# Mutating an antibody Fv against a DUF1659 protein

The target is the DUF1659 domain-containing protein from Alkalibacillus.

Target sequence: MAQKIDSQLQLIYQTGVDGEGNSVFKTQRYNNVKPEATNDQVMTVAQALSNLCDHALSEAVRQDDTLLVGDQN

Starting Fv, with each chain numbered sequentially: VH: QVQLVQSGAEVKKPGASVKVSCKASGYTFTKHTISWVRQAPGQGLEWMGWITPLSGFTSYNQKLQGRVTMTTDTSTSTAYMELRSLRSDDTAVYYCAREPLNGSLALDYWGQGTLVTVSS VL: DIVMTQSPDSLAVSLGERATINCKSSQSLYIDLLNKNYLTWYQQKPGQPPKLLIYWASTRASGVPDRFSGSGSGTDFTLTISSLQAEDVAVYYCQSNASLPLTFGQGTKLEIK

The two are predicted to dock like this:
């Protein structure tokens, strides 16, 4: 039975345009996400954090580590 | 002075679409997320979704079952909400509202509202 | 979805008296990472959009009179008007900002007795 044991939130912001006209992005990572938190809860956290940073949120990514368990002989 | 001015009232038939505009002034449009909230006559408030103007990032209330699209035009500082496949229970006043930059997710300034009536 | 239940549905209070409106959420609105209760109060007068009163359960928004205060945490929250004025006649809504979708209470109608 698989069990989430760790979760990370990655916020990808659009911060500007470079000298060649390409979008410039910045990623911030937050490690203290409760594994049991729902994606809907995590989305409000992402929005709140993006407002505090005064950055335009482009993408929010949730990365989870899942423990895979099998039968033992 | 922060101001959100919405387009005028609309009358639609079931199955049609409506697109409501919300023109912002008095602040930096691209820094503030816009939410859309509706209120059926004599009823409470229902959050429909939000959009971040610069990036186009959106989240929608799943109860709307994919019938809503939110967009912005940063050159005119205008947000748009389109609701498709209208039903009689979509009759409501539709508000746009702005988030502050303090991380509260509260809605600090609201448009005047747009009445959309859906009738046969 | 987080269900927001207000009580009472309506109340009548004499001018200058205290009005108390309760809001209960089906889940905790406390967000550990941000150390805040994500509960917001709005005032709505007839024919007008809602007006922000309180955010983070107890922080008064700019321009809101001192007679308005918010308290509570977790699942139980209270809006208090310490000395009711005639202009405070309105419907009051609480809102959860702790999880998508954002949800509102059913509203509490406040009238002058």
């Amino acid at each position: 039975m698989a069990q989430k044991i760790d979760s990370q939130l990655q916020l990808i912001y659009q911060t500007g345009v470079d000298g060649e006209g390409n979008s410039v992005f910045k990623t911030q990572r937050y490690n203290n996400v409760k594994p049991e938190a729902t994606n809907d809860q995590v989305m409000t956290v992402a929005q709140a954090l993006s407002n505090l940073c005064d950055h335009a949120l482009s993408e929010a990514v949730r990365q989870d580590d899942t423990l895979l368990v099998g039968d033992q002989n | 002075q922060v101001q959100l001015v919405q387009s005028g009232a609309e009358v639609k038939k079931p199955g049609a679409s409506v697109k409501v505009s919300c023109k912002a002034s008095g602040y930096t449009f691209t820094k503030h997320t816009i939410s859309w909230v509706r209120q059926a006559p004599g009823q409470g408030l229902e959050w429909m979704g939000w959009i971040t103007p610069l990036s186009g990032f959106t989240s929608y209330n799943q109860k709307l079952q994919g019938r809503v699209t939110m967009t912005t035009d940063t050159s005119t500082s205008t947000a748009y909400m389109e609701l498709r496949s209208l039903r009689s229970d979509d009759t409501a006043v539709y508000y746009c509202a702005r988030e502050p930059l303090n991380g509260s997710l509260a809605l600090d300034y609201w448009g005047q509202g747009t009445l959309v009536t859906v009738s046969s | 979805d987080i269900v927001m239940t207000q009580s009472p549905d309506s109340l009548a209070v004499s001018l200058g008296e205290r009005a108390t409106i309760n809001c209960k959420s089906s889940q905790s609105l406390y967000i550990d990472l941000l150390n805040k209760n994500y509960l917001t109060w709005y005032q709505q007068k007839p024919g007008q959009p809602p007006k922000l009163l309180i955010y983070w359960a107890s922080t008064r928004a700019s321009g809101v009179p001192d007679r308005f205060s918010g308290s509570g945490s977790g699942t139980d929250f209270t809006l208090t008007i310490s000395s009711l004025q005639a202009e405070d006649v309105a419907v009051y809504y609480c809102q959860s900002n702790a999880s998508l979708p954002l949800t509102f209470g059913q509203g509490t109608k406040l009238e002058i007795k």

All structures and binding effects described here are computed, not measured.

Step 1. The binder bearing glutamine in place of light Asn97, in CDR-L3, is predicted to hold the target better than the starting sequence. Asn97 only grazes target Thr44, a helix residue, whereas Gln97 hydrogen-bonds to it. The bond comes from the glutamine's backbone, so the longer side chain may help indirectly, by adjusting how the loop sits. This variant becomes the parent sequence for further mutations.

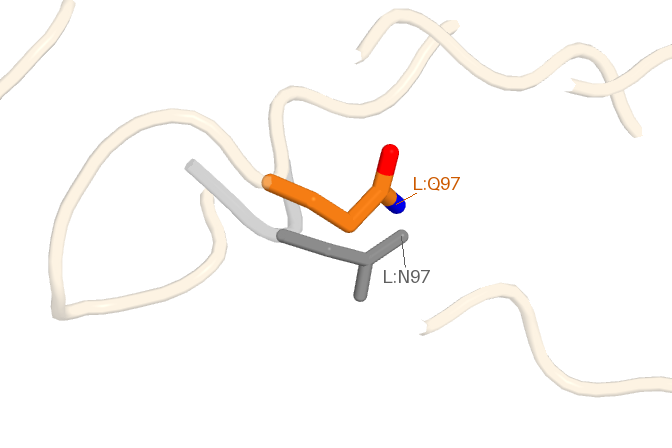
Glutamine (orange) in place of light Asn97 (gray), with no target residue, blue in other close-ups, near enough to be drawn. Dashes in these pictures mark polar contacts in a single prediction; the text counts only contacts that most of the models share.

Step 2. With glutamine in place of heavy Glu99, in CDR-H3, the predicted binding outlook is neutral. The amide hydrogen-bonds to target Gln47 and Asn51 as the carboxylate does, suggesting that the charge is dispensable. Gln99 also packs against Gln47, and the backbone of heavy Ser104 gains a bond to Asn51, but light Gln97 loses its bond to target Thr44. The parent sequence keeps glutamate.

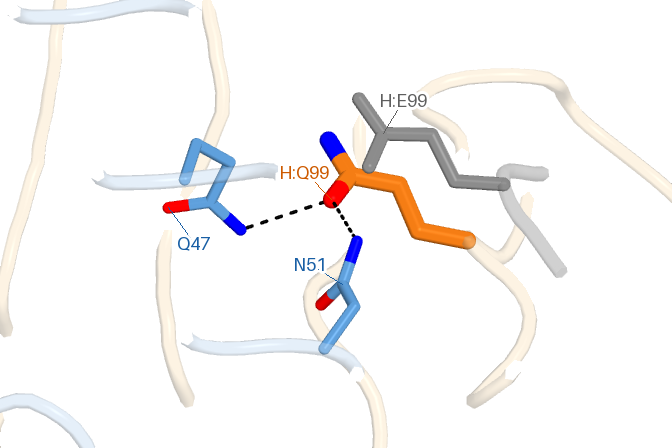
Glutamine in place of heavy Glu99, with target Gln47 and Asn51.

Step 3. For tryptophan in place of heavy Leu105, in CDR-H3, the computed verdict is a large loss. Leucine lies against target Thr44, Gln47 and Ala48, on one face of a helix. With tryptophan, the binder cannot be placed reliably, so there are no new contacts to interpret. The indole may simply be too big for the space. Leucine stays.

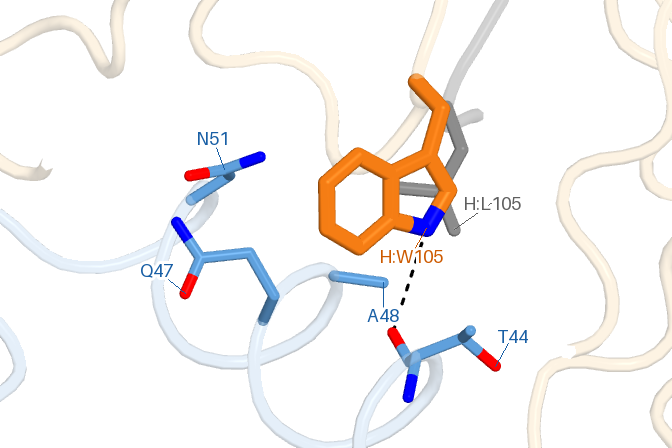
Tryptophan in place of heavy Leu105, with target Thr44, Gln47, Ala48 and Asn51.

Step 4. Tyrosines in place of heavy Leu101, in CDR-H3, and light Asp32, in CDR-L1, have weakened binding as their predicted consequence. Where Leu101 skims target Asn51 and Leu52, Tyr101 packs against Asn51 and hydrogen-bonds to the backbone of target Cys53. Light Tyr32 still rests on target Lys34 but cannot form the aspartate's salt bridge. Losing that charge pair may outweigh the new contacts, though the two effects are not separated. Neither mutation is kept.

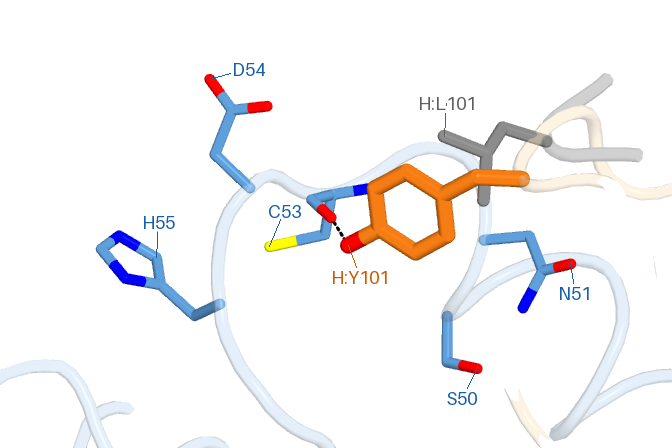
Tyrosine in place of heavy Leu101, with target Asn51, Cys53 and their neighbors.

Step 5. With tyrosine in place of heavy Leu54, in CDR-H2, and asparagine in place of light Ala98, in CDR-L3, predicted affinity is maintained. Tyr54 keeps the contact with target Ala56 and also reaches target Gln14. Asn98 preserves the bond to target Thr44, which needs only the binder's backbone. Touching more of the target brings no evident benefit here, and the parent sequence stands.

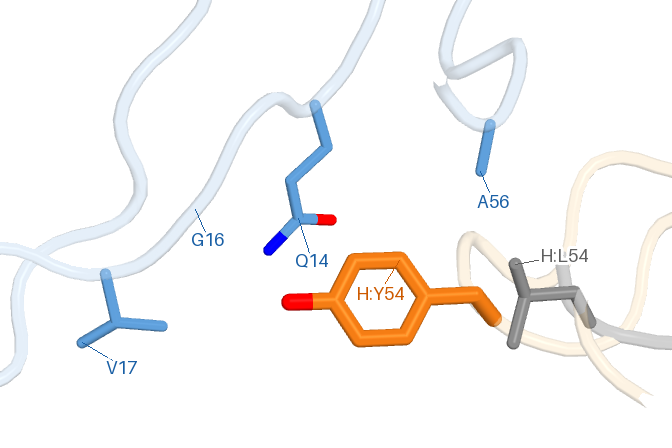
Tyrosine in place of heavy Leu54, with target Gln14, Gly16, Val17 and Ala56.

Step 6. The variant with glutamate in place of light Asp32 and phenylalanine in place of light Leu100, in CDR-L3, is predicted to perform worse than the parent sequence. Glu32 retains the salt bridge to target Lys34 but no longer packs against it. Phe100 reproduces leucine's backbone bond to target Asp40 and its packing against target Asp40, Met43 and Thr44. Such similar contacts explain little: either the longer acid or the larger ring could fit less well. Both are discarded.

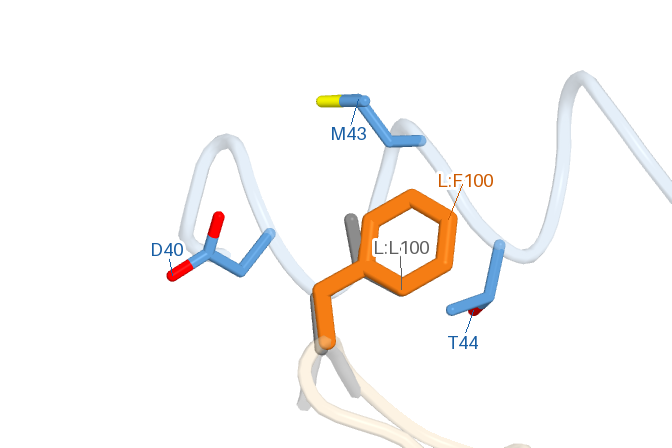
Phenylalanine in place of light Leu100, with target Asp40, Met43 and Thr44.

Step 7. The binder bearing phenylalanine in place of heavy Leu105 is predicted to stick far less well than the parent sequence. The ring still meets target Thr44, Gln47 and Ala48, but heavy Glu99 loses its hydrogen bond to Gln47, and light Gln97 its bond to Thr44. Taken with the tryptophan result, this suggests a tight space in which aromatic bulk disturbs neighboring contacts. Leucine is retained.

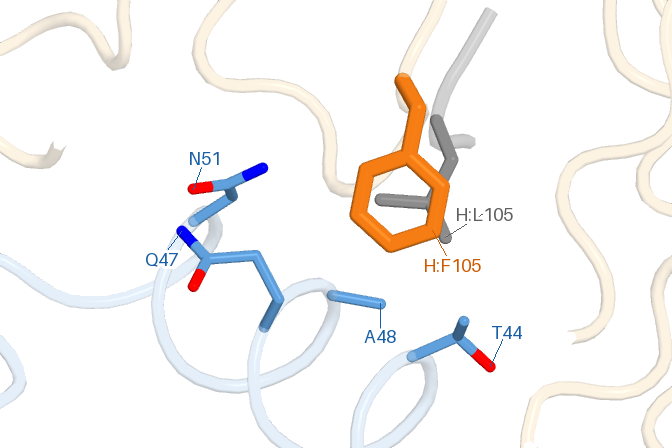
Phenylalanine in place of heavy Leu105, with target Thr44, Gln47, Ala48 and Asn51.

Step 8. With threonine in place of light Ile31, in CDR-L1, and tyrosine in place of light Leu102, in CDR-L3, the computed binding outlook is negative. Isoleucine makes a hydrophobic contact with target Val45, which the smaller, polar threonine hardly reaches, although light Leu33 now packs there. Tyr102 presses on target Thr44, which leucine only brushes, while light Gln97 loses its bond to that residue. Poorer packing or crowding could be responsible, and neither mutation goes forward.

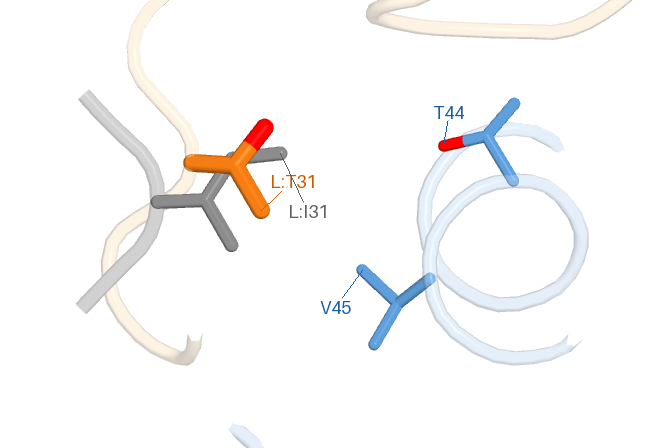
Threonine in place of light Ile31, with target Thr44 and Val45.

Step 9. For leucine in place of heavy Phe57, in CDR-H2, and tyrosine in place of heavy Leu101, the predicted verdict is a loss. The phenyl ring lies against target Met43, a generally favorable pairing, whereas the new leucine contacts target Leu57 and Ser58. Tyr101 again engages target Asn51 and Cys53, but heavy Glu99 loses its bond to Asn51. Tyr101 has now appeared in two unfavorable pairs, which raises suspicion without establishing blame. The parent sequence is unchanged.

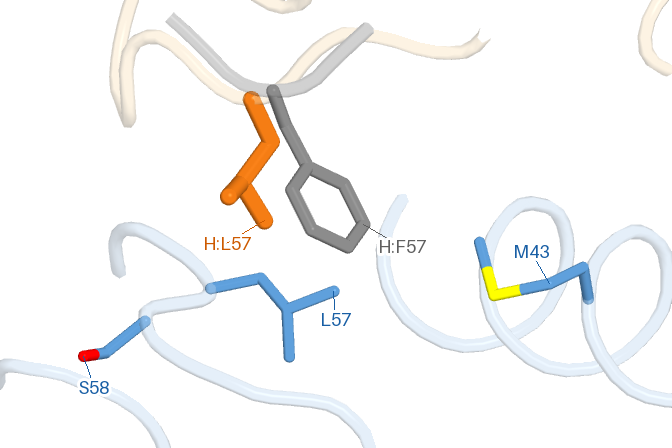
Leucine in place of heavy Phe57, with target Met43, Leu57 and Ser58.

Step 10. Tyrosines in place of heavy Glu99 and Leu101, together with prolines in place of light Ser58 and Ala98, are predicted to weaken binding greatly. No dependable bound arrangement emerges. In the parent sequence, Glu99 bonds to target Gln47 and Asn51, Leu101 skims the same helix, and Ala98 bonds through its backbone to target Thr44. Light Ser58, in CDR-L2, has no stable contact. The rings could crowd the helix, and proline restricts the backbone and removes its amide hydrogen, but no single cause can be identified. All four are dropped.

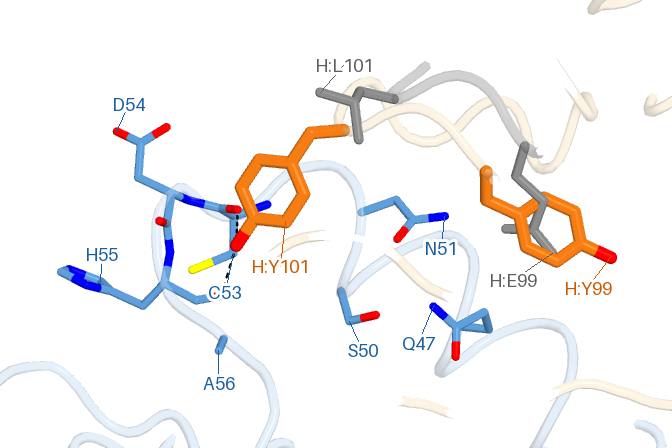
Tyrosines in place of heavy Glu99 and Leu101, with target Gln47, Asn51, Cys53 and nearby residues.

Step 11. With threonine in place of heavy Ser55, in CDR-H2, and serine in place of heavy Asn102, in CDR-H3, predicted affinity improves. In the parent sequence, Ser55 makes only marginal contact with target Leu57. Thr55 hydrogen-bonds to that residue's backbone and packs along target Ala56, Leu57 and Ser58, plausibly helped by its extra methyl group. Heavy position 102 just grazes target Leu52 either way. The contacts point toward threonine without isolating it, and both mutations enter the parent sequence.

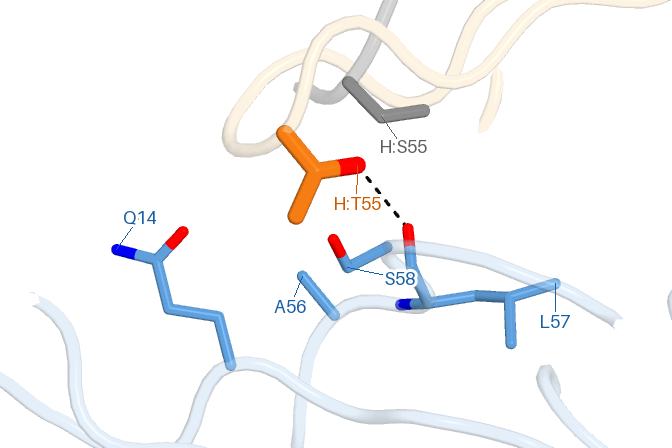
Threonine in place of heavy Ser55, with target Gln14, Ala56, Leu57 and Ser58.

Step 12. This variant has glycine in place of heavy Leu54, glutamine in place of heavy Glu99, serine in place of heavy Pro100 and phenylalanine in place of light Tyr38. It is predicted to outperform the parent sequence. Gly54 gives up the contact with target Ala56, while Gln99 keeps the bonds to target Gln47 and Asn51 and adds packing against Gln47. Ser100, like proline, hardly meets Asn51, and Phe38, in CDR-L1, covers target Ala48 as tyrosine does. Elsewhere, heavy Trp50 gains contact with target Met43 and the heavy Ser104 backbone bonds to Asn51, while light Leu34 leaves target Val45. Since Gln99 alone was neutral, the gain probably involves other changes, perhaps through more flexible heavy loops. All four are carried forward.

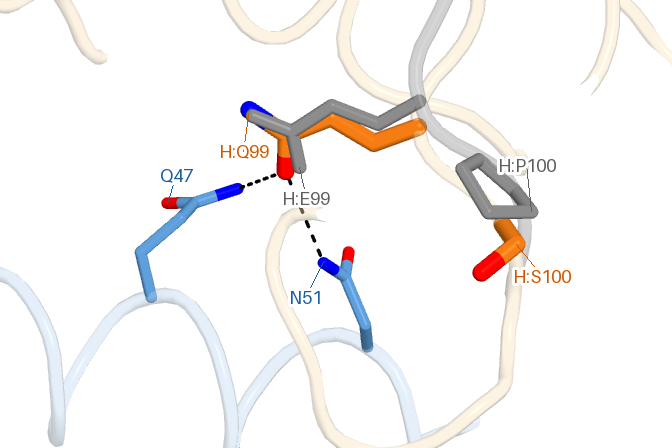
Glutamine in place of heavy Glu99 and serine in place of heavy Pro100, with target Gln47 and Asn51.

Step 13. The binder bearing serine in place of heavy Thr55 is expected to hold the target less well than the parent sequence. Serine keeps the hydrogen bond to the backbone of target Leu57 but loses the packing along target Ala56, Leu57 and Ser58. This reversal removes only a methyl group, so it supports the inference that threonine's packing matters in addition to its hydroxyl. Threonine stays.

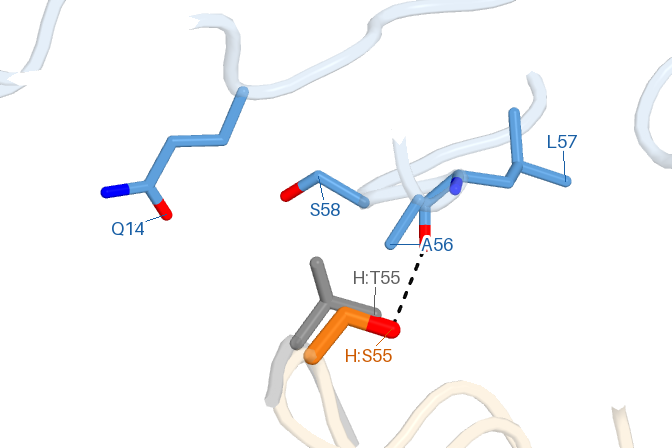
Serine in place of heavy Thr55, with target Gln14, Ala56, Leu57 and Ser58.

Step 14. With arginine in place of heavy Leu105 and isoleucine in place of light Leu34, in CDR-L1, the predicted binding outlook is strongly negative. In the parent sequence, Leu105 sits against the target helix and light Leu34 against target Leu49. The variant's placement is too uncertain to assign contacts. Burying a long, charged side chain at heavy 105 is the likelier problem, given the other large residues tried there, but isoleucine may contribute. Both leucines remain.

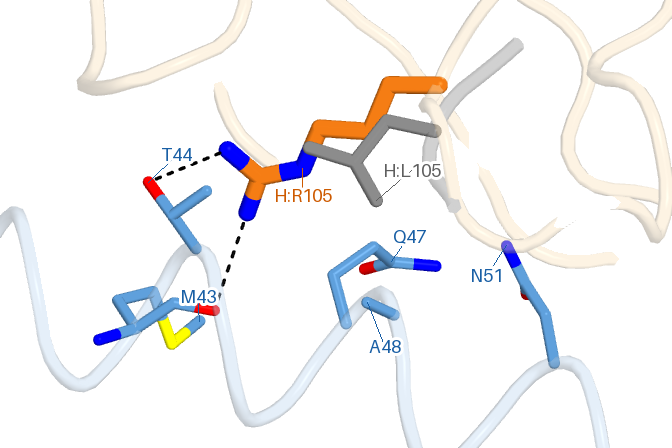
Arginine in place of heavy Leu105, with target Met43, Thr44, Gln47, Ala48 and Asn51.

Step 15. For proline in place of heavy Thr30, in CDR-H1, and arginine in place of light Leu33, in CDR-L1, the computed verdict is a loss. Pro30 gives up a faint contact with target Ala56. Arg33 trades leucine's glancing contacts with target Tyr30, Val45 and Leu49 for hydrogen bonds to the backbone of target Asn31 and Asn32, and light Ile31 stops packing against Val45. The new bonds may not repay the disturbance of this hydrophobic patch, or proline may distort its own loop. Neither mutation is adopted.

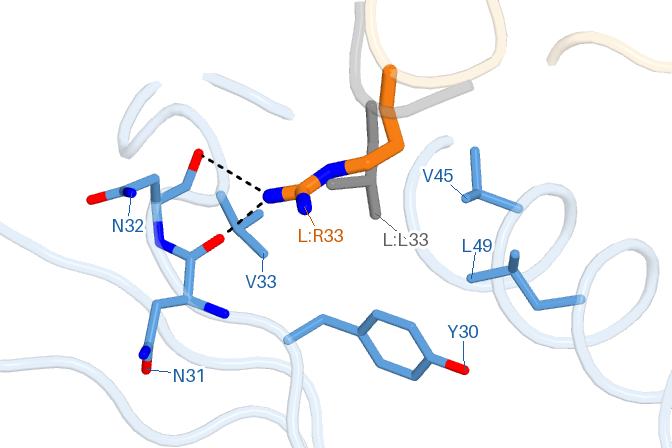
Arginine in place of light Leu33, with target Tyr30, Asn31, Asn32, Val33, Val45 and Leu49.

The best design is the one from step 12, which has a confidently modelled interface and is predicted to bind far better than the start. It carries heavy Gly54, Thr55, Gln99, Ser100 and Ser102, with light Phe38 and Gln97.

Final sequence: VH: QVQLVQSGAEVKKPGASVKVSCKASGYTFTKHTISWVRQAPGQGLEWMGWITPGTGFTSYNQKLQGRVTMTTDTSTSTAYMELRSLRSDDTAVYYCARQSLSGSLALDYWGQGTLVTVSS VL: DIVMTQSPDSLAVSLGERATINCKSSQSLYIDLLNKNFLTWYQQKPGQPPKLLIYWASTRASGVPDRFSGSGSGTDFTLTISSLQAEDVAVYYCQSQASLPLTFGQGTKLEIK

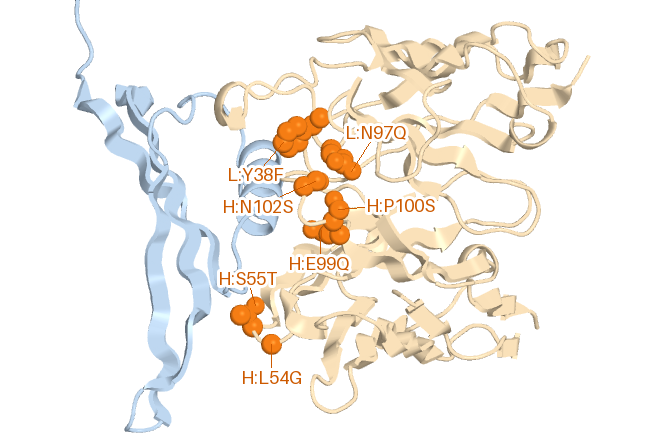
The final complex, with the target pale blue, the binder pale orange and the side chains that differ from the start as orange spheres.

The predictions favor a binder that fits closely along the target's helical stretch from Asp40 to Leu52. At its center, they prefer leucine at heavy 105, against target Thr44, Gln47 and Ala48. Beside it, glutamine or glutamate at heavy 99 supplies hydrogen bonds to target Gln47 and Asn51, supported by heavy Thr33 and the Ser104 backbone. The backbone of light 97, 98 and 100 bonds to target Thr44 and Asp40, with glutamine preferred to asparagine at 97.

Around this center, the favored design sets aromatic heavy Trp50 and Phe57 against target Met43, and hydrophobic light Ile31, Leu34 and Phe38 against target Val45, Leu49 and Ala48, respectively. Light Asp32 pairs with target Lys34. Threonine at heavy 55 offers both a hydroxyl for the target Leu57 backbone and a methyl group for packing.

The clearest thing to avoid is aromatic bulk at heavy 105. With less certainty, because these mutations came in combinations, the predictions also discourage arginine there, tyrosine at heavy 99 or 101, replacing heavy Phe57 or light Asp32, new rings or proline in CDR-L3, and polar side chains at light 31 and 33. Added contacts are not enough in themselves, especially when existing hydrogen bonds or packing are lost along the way.